A Nanobody Against FliJ: Which Changes Help, and Why?

The target is the flagellar FliJ protein from Nitrosomonadaceae.
Target sequence: MNPTVQSPKTIADHEALARRYENEAKIMLAKIQEQKILLEKYDEESNRYGQEAEKGIFNTHRLRGDDENYFFAKRAKDNKLKSQALIRSYEKLAEEIMSRAALHWKVVTESK
Starting nanobody, the first template: QVQLVESGGGLVRPGGSLRLSCAASGSISSINAMGWYRQAPGKQRELVARILSGGLTYYADSVKGRFTISRDNAKNAVYLQMNSLKPEDTAVYYCNADDEDDPLVEYWGQGTQVTVSS

Backbone model:
Amino acid sequence: MNPTVQSPKTIADHEALARRYENEAKIMLAKIQEQKILLEKYDEESNRYGQEAEKGIFNTHRLRGDDENYFFAKRAKDNKLKSQALIRSYEKLAEEIMSRAALHWKVVTESK
Amino acid sequence: QVQLVESGGGLVRPGGSLRLSCAASGSISSINAMGWYRQAPGKQRELVARILSGGLTYYADSVKGRFTISRDNAKNAVYLQMNSLKPEDTAVYYCNADDEDDPLVEYWGQGTQVTVSS
């Protein structure tokens, strides 16, 4: 058939590329799931340390907002935002990769 | 060895709905992606919809917005909800699955007839 550099030439080549893109999209989905687990953890930490920081402010009426609980609550919130941004990036990439897979599946389907 | 059994085909008027089901049995621990193909008389078989084990989906342009693929991993089943059916959707619908460890190993159902007619 056609031994060209990186271009699909046969139905088998298109099928292989479609499946390769699907595997790449599955990797992005795994990364999304990892970040969702972290997001849930950060959300719980933000709520817990935020409540403890408010108790400290009420009890002392001082600039204890710099104490451990305030620091940990802020860090958890910042990490939550980072995880959300990563999820959006991985979702966009997964959609682009699946669109590439679909183009190759169209060629395979039309020849079956 | 994996066996796929389709059900839910039939005769329906234009604008109607059908839900196709496909259940896998046998050595099912390794199923990766599942999907639906269709073939009308005198036409090439075409991919209708495909769903990966992780839930990612895609659809043929001709069915987007009308068909929805879904999967029940606990039952190793795939479903195709077909709404707003048109005469052009008339075909034999085949369930397909591939192996998690070797995607070149495919399994096919016997097919179920869908007829959309006045």
Every structure and every binding effect described here is computed by a model, and none of it is an experimental finding.

Problem: Residues are counted sequentially along each chain. L56 sits in CDR2, the binder's second variable loop. The model cannot place the template reliably on the target, so we don't know what L56 touches. The change is L56K, which swaps a nonpolar side chain for a long, positively charged one. What does a charge do here?

Solution: The variant is predicted to bind more weakly than the template, so L56 stays. K56 has no dependable placement either, so there are no contacts to explain the result. One possibility is that this position prefers a nonpolar side chain.

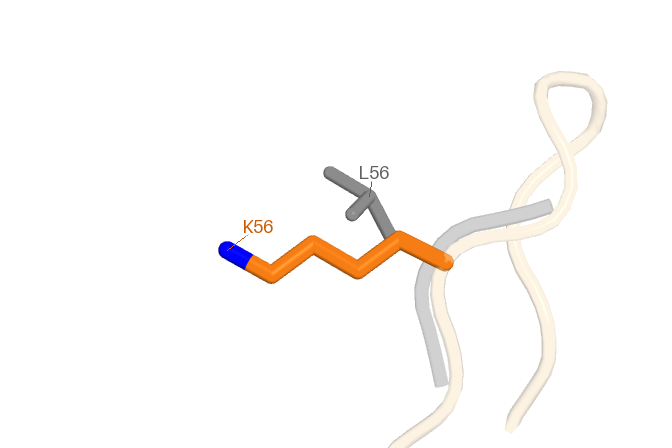
Close-up of L56K, with the old side chain gray and the new one orange (target residues, where drawn, are blue); the old binder is laid onto the new pose, and no target residue is close enough to be drawn. Only one of the repeated predictions is pictured each time, with dashes for its possible hydrogen bonds; the text counts only contacts that most of the models share.

Problem: Now three CDR2 positions change together: R50F/L52Y/G54L. A positive charge becomes an aromatic ring, a leucine becomes a tyrosine, and a glycine gains a branched nonpolar side chain. The template's contacts at all three positions are still unknown. Does a bulkier, greasier loop help?

Solution: The modelled interaction gets weaker, and the template is kept. The new side chains have no trustworthy position on the target. Since the three changes came together, none can be singled out. Losing the charge of R50 may matter, but this variant cannot show it.

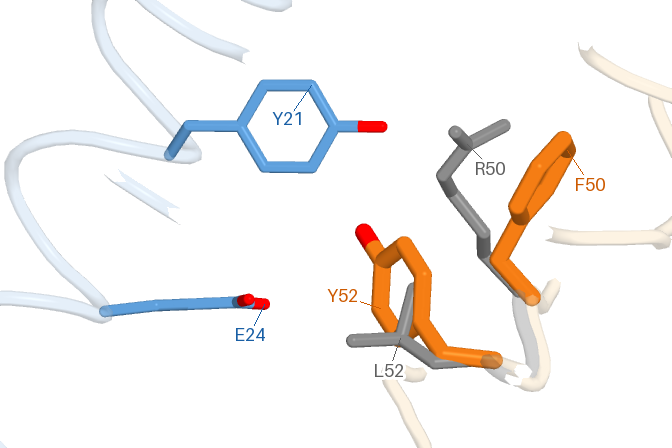
Close-up of L52Y and R50F, with the old binder laid onto the new pose and target residues Y21 and E24 drawn.

Problem: Y58 lies at the far end of CDR2, and its partners in the template are uncertain. The change is Y58F, which removes one hydroxyl group and keeps the aromatic ring. How much can a single hydroxyl matter?

Solution: Enough to count, it seems: Y58F is predicted to diminish binding, and Y58 remains in the template. F58 cannot be placed with confidence, so the contacts don't tell us why.

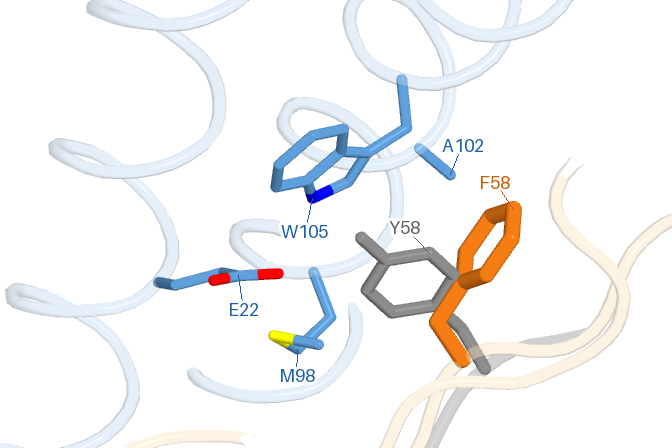
Close-up of Y58F, with target residues E22, M98, A102 and W105 drawn.

Problem: The next variant is G54N/Y58L/D98S. G54 and Y58 are in CDR2, while D98 is in CDR3, the third variable loop. The changes add a polar side chain, replace an aromatic ring with a smaller nonpolar group, and remove a negative charge. None of the old residues has known contacts. What is the combined effect?

Solution: This variant is predicted to bind more weakly, and none of its changes is carried forward. The model again gives no reliable placement. Losing the charge at 98 is a plausible cause, but the other two changes could be just as responsible.

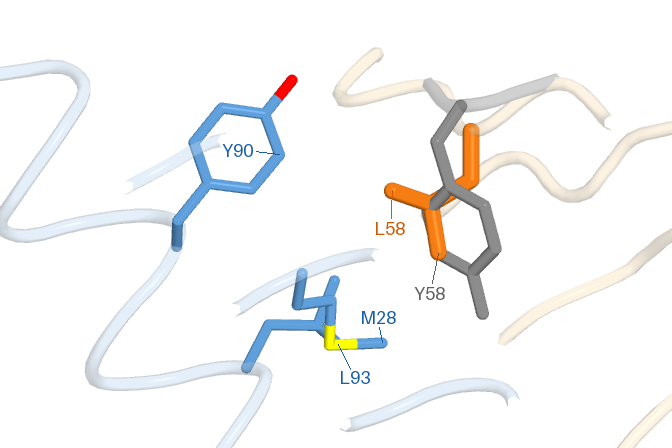
Close-up of Y58L, with the old binder laid onto the new pose and target residues M28, Y90 and L93 drawn.

Problem: Consider R50K/G54L/G55R, all in CDR2. R50K keeps the positive charge on a different group, while the other two changes put large side chains where there were glycines. The template's contacts here remain unresolved. Can the loop take this?

Solution: The modelled interaction weakens, so R50, G54 and G55 all stay. No contacts can be read with confidence. Glycine gives a loop freedom that larger residues restrict, which may contribute, though R50K cannot be cleared of blame.

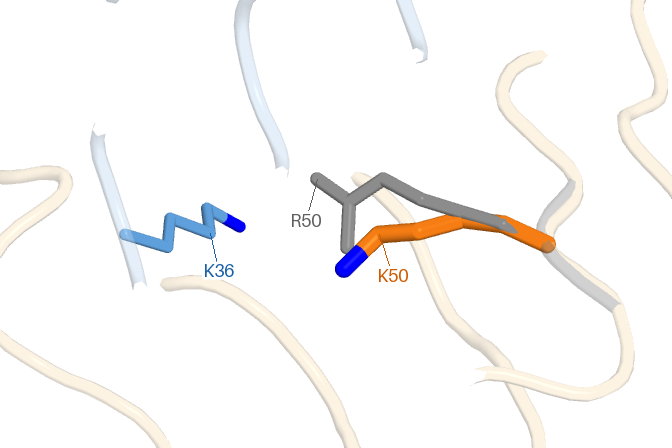
Close-up of R50K, with the old binder laid onto the new pose and target residue K36 drawn.

Problem: Back to position 58, this time with Y58K. The aromatic ring gives way to a flexible chain ending in a positive charge. The partners of Y58 in the template are still unknown. Is a charge welcome here?

Solution: Y58K is predicted to diminish binding, and the template does not change. K58 finds no dependable position. The likely difficulty is a charged group at a site that prefers something less polar, but no contacts confirm it.

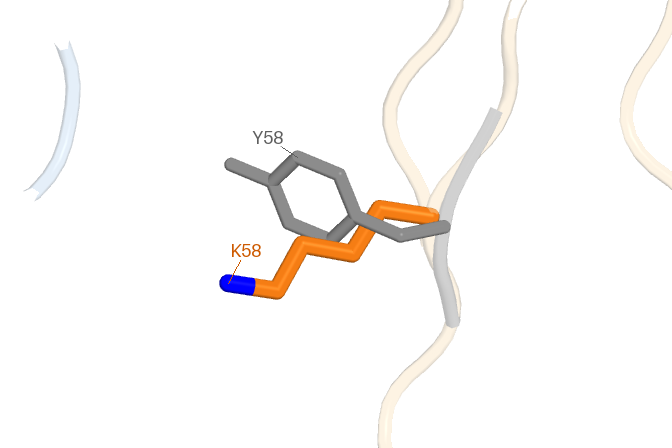
Close-up of Y58K, with the old binder laid onto the new pose and no target residue close enough to be drawn.

Problem: The variant N32S/D98E/V105E touches two loops. N32, in CDR1, becomes a smaller polar residue. In CDR3, D98 keeps its negative charge on a longer side chain, and V105 exchanges a nonpolar group for a negative charge. The old contacts are unknown. What do these three changes do together?

Solution: They are predicted to boost binding, and all three enter the template. The model now places the binder with confidence. E98 forms a salt bridge with the target's R19, while S32 and E105 make no lasting contact. Opposite charges at 98 and R19 offer a likely reason, although the variant does not separate the three contributions.

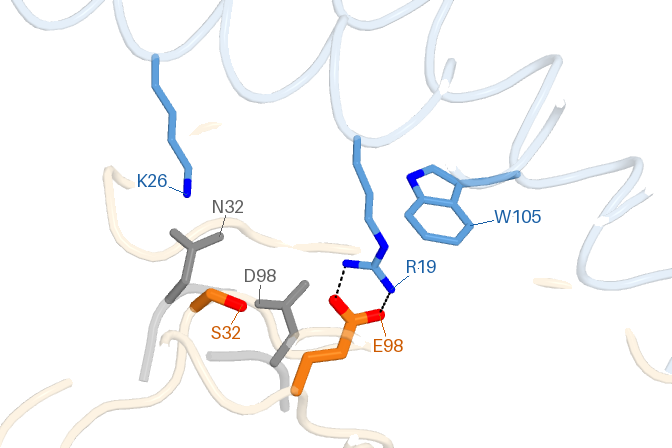
Close-up of D98E and N32S, with target residues R19, K26 and W105 drawn.

Problem: In the new template, E106 of CDR3 forms a salt bridge with the target's K112. The change E106G removes the whole side chain, and the charge with it. How much is this salt bridge worth?

Solution: Very little, according to the model: predicted binding is about unchanged, and the template keeps E106. G106 makes no steady contact with the target, so the salt bridge is lost at almost no cost. Perhaps this pairing sits too far towards the margin of the interface to count for much.

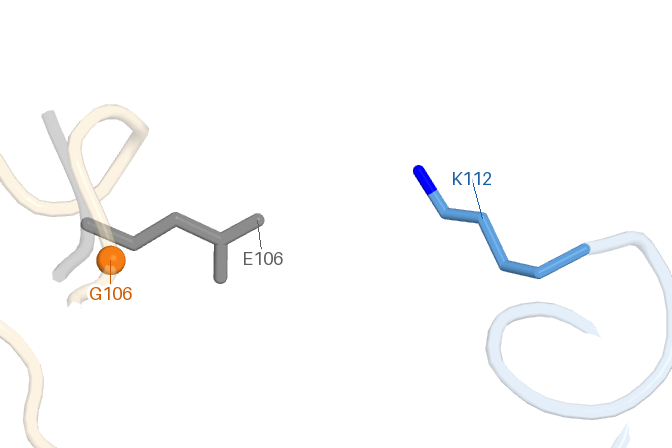
Close-up of E106G, with target residue K112 drawn.

Problem: Next comes S32K/L56A/Y58Q. In the template S32 touches nothing steadily. L56 packs against the target's A25, L29 and M98. Y58 hydrogen-bonds to E22 and W105 and packs against M98, A102 and W105. What happens when all three change?

Solution: The variant is predicted to bind far more weakly, and the template stands. The confident placement is gone. L56A shrinks a nonpolar contact and Y58Q replaces a ring with a polar chain, so lost packing is a reasonable suspect, but the shares cannot be divided.

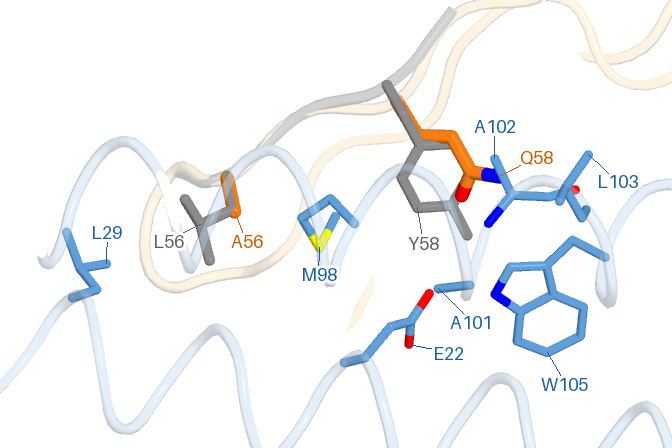
Close-up of Y58Q and L56A, with the variant laid onto the earlier design's pose and target residues E22, L29, M98, A101, A102, L103 and W105 drawn.

Problem: Take position 58 alone, with Y58N. The tyrosine's hydrogen bonds to E22 and W105 and its packing on M98, A102 and W105 are all at stake. Asparagine is polar too, but much smaller. Can it stand in?

Solution: It cannot, in the model's view. The interaction is computed to be weaker, Y58 is retained, and N58 has no reliable placement. A short polar side chain probably covers too little of the nonpolar surface around M98 and A102.

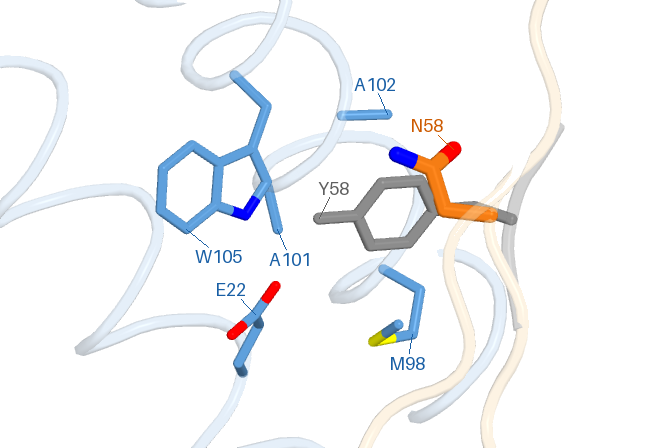
Close-up of Y58N, with the variant laid onto the earlier design's pose and target residues E22, M98, A101, A102 and W105 drawn.

Problem: L52, in the middle of CDR2, packs against the target's E22, K26 and M98. The change L52V keeps the side chain nonpolar but makes it shorter. Is being nonpolar enough?

Solution: Apparently not: L52V is predicted to bind more weakly, and L52 stays. The confident placement disappears, so no new contacts can be listed. Valine's smaller size probably means less packing.

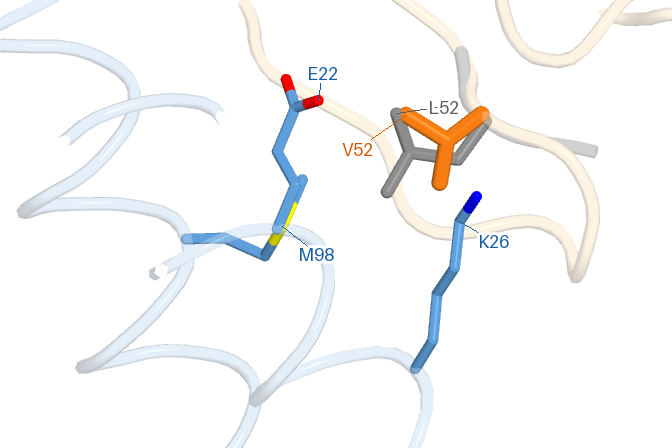
Close-up of L52V, with the variant laid onto the earlier design's pose and target residues E22, K26 and M98 drawn.

Problem: Next door, S53 makes only a light contact with the target's K26. The change S53F puts a large aromatic ring in place of a small polar group. Does it find something to hold?

Solution: Predicted binding drops sharply, and S53 is kept. F53 has no trustworthy position on the target. A likely reason is bulk: a ring may not fit where a small side chain only just meets the target.

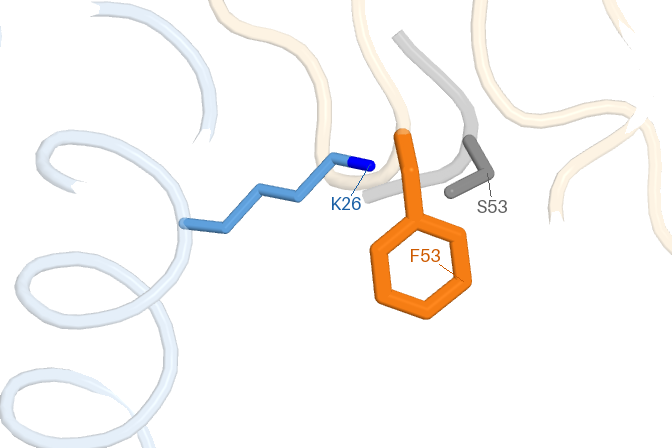
Close-up of S53F, with target residue K26 drawn.

Problem: The variant S32P/G54D/P103L spans all three loops. S32 has no steady contact, and G54 only brushes the target's L29. P103, in CDR3, packs against R19 and hydrogen-bonds to it through its own backbone. What do the three changes do together?

Solution: The modelled interaction becomes much weaker, and the template is unchanged. The binder can no longer be placed reliably. Disturbing P103's contacts with R19 could be part of the cause, as could a negative charge at 54 beside a nonpolar leucine, but nothing here isolates either.

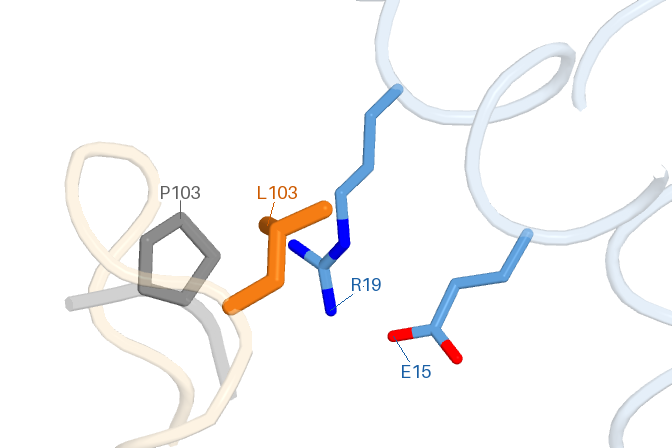
Close-up of P103L, with the variant laid onto the earlier design's pose and target residues E15 and R19 drawn.

Problem: Now position 32 of CDR1 changes by itself. S32 makes no steady contact with the target, and S32G removes its small side chain altogether. Can a residue that touches nothing affect binding?

Solution: It can, by this prediction: S32G is expected to bind more tightly, and G32 joins the template. Yet G32 makes no steady contact either, so the contacts don't explain the gain. An effect on the shape or flexibility of the loop is possible.

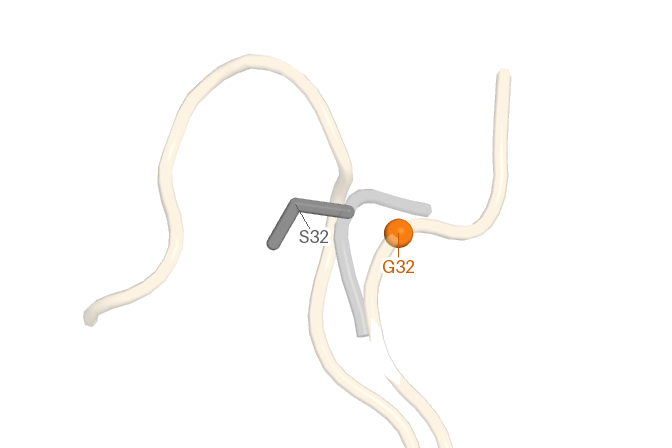
Close-up of S32G, with no target residue close enough to be drawn.

Problem: E98 of CDR3 holds a salt bridge with the target's R19. The change E98D keeps the negative charge but shortens the side chain. Is the charge all that matters?

Solution: The variant is predicted to bind more weakly, so E98 remains. D98 still forms the salt bridge with R19, but the binder's E106 now lies close to the target's E15, and both are negative. That repulsion may account for some of the loss. Length seems to matter here as well as charge.

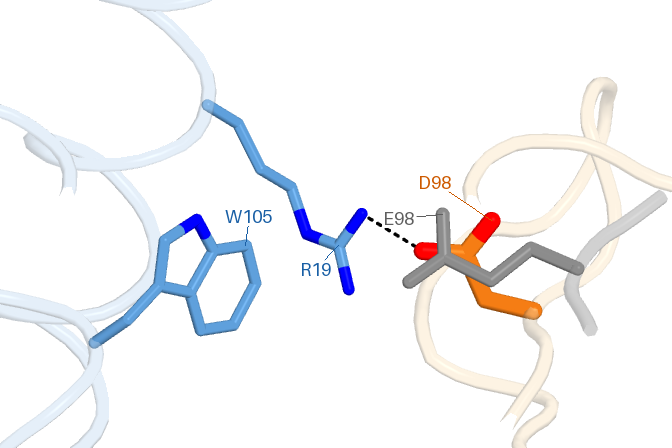
Close-up of E98D, with target residues R19 and W105 drawn.

Problem: L56 packs against the target's A25, K26, L29 and M98. The change L56I keeps the same atoms in a different branching pattern. Could so small a difference matter?

Solution: The prediction says it matters a great deal: binding is much weaker, and L56 stays. I56 still packs against A25, L29 and M98 but loses K26. That one lost contact hardly accounts for so large an effect, though isoleucine's shape may suit the site less well.

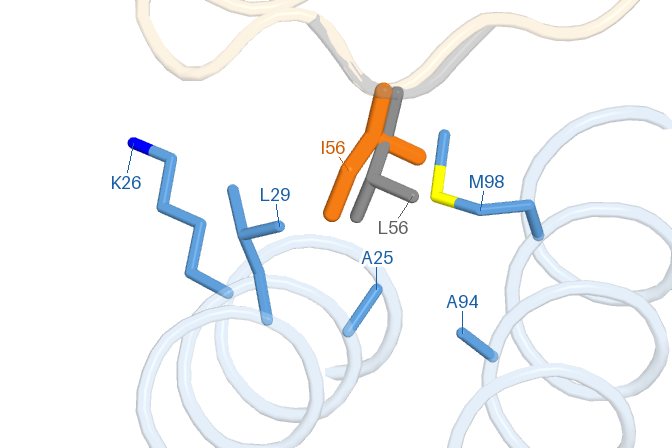
Close-up of L56I, with target residues A25, K26, L29, A94 and M98 drawn.

Problem: Finally for CDR2, Y58 still hydrogen-bonds to the target's E22 and W105 and packs against M98, A102 and W105. The change Y58M gives up the ring and the hydroxyl for a long, flexible, nonpolar chain. Is that a good trade?

Solution: The model strongly favors it. Y58M is predicted to boost binding by a wide margin, and M58 enters the template. The hydrogen bonds go, while M58 packs against E22, M98, A101, A102 and W105. A chain both flexible and nonpolar probably suits this surface better than a rigid ring or a polar group.

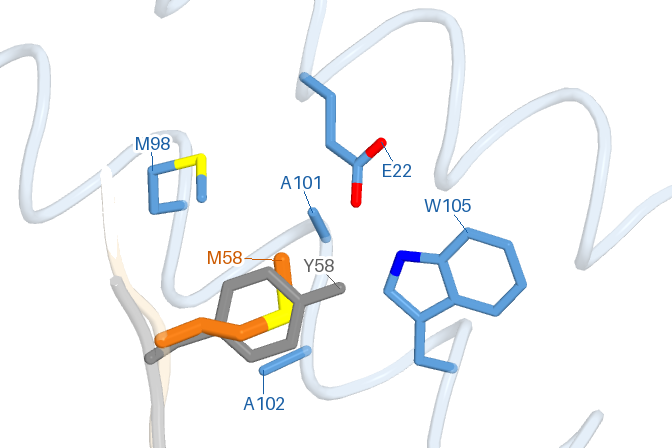
Close-up of Y58M, with target residues E22, M98, A101, A102 and W105 drawn.

That was the last variant, and the template it leaves is the best design overall. It differs from the starting nanobody by N32G/Y58M/D98E/V105E and is predicted to bind far more tightly.
Final sequence: QVQLVESGGGLVRPGGSLRLSCAASGSISSIGAMGWYRQAPGKQRELVARILSGGLTMYADSVKGRFTISRDNAKNAVYLQMNSLKPEDTAVYYCNAEDEDDPLEEYWGQGTQVTVSS

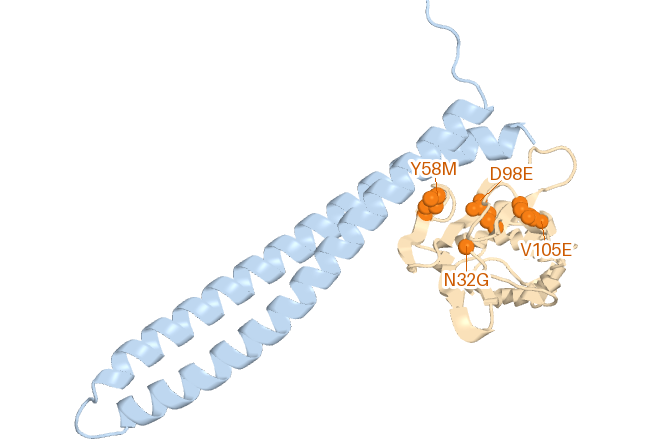
The whole final complex, with the target pale blue, the binder pale orange, and the side chains that differ from the start shown as orange spheres.

What, then, does this target want from a binder? The predictions favor a nonpolar CDR2 set against the target's helices. Position 58 wants a long, flexible, nonpolar side chain: methionine does better than tyrosine, while phenylalanine, lysine and asparagine each do worse than tyrosine. Position 56 wants leucine, against A25, K26, L29 and M98; lysine and isoleucine both lose out. Position 52 also wants leucine, since valine is too little. Position 53 should stay small.

Charge matters around this core. At 98, a glutamate facing R19 is favored over the shorter aspartate. R50 forms a salt bridge with E22, although it also lies near the like-charged R19; its replacements were tried only alongside other changes, so its value is likely but unproven. E106 pairs with K112, yet glycine does about as well there.

Some positions keep their doubts. Glycine is favored over serine at 32 for reasons the contacts don't show. E105 arrived with other changes and touches nothing steadily. G54, G55 and P103 were changed only in combinations that did worse, so keeping them is the cautious choice. In the framework, Y37, R45 and L47 pack against T109, L47 also meets W105, Q44 hydrogen-bonds to the backbone of E110, and K64 hydrogen-bonds to S99. None of these was varied, so their importance is untested.

What the predictions advise against is a polar or charged side chain at 58, a charged or reshaped one at 56, a trimmed one at 52, and a bulky ring at 53. Whether any of these designs really binds FliJ is still unknown.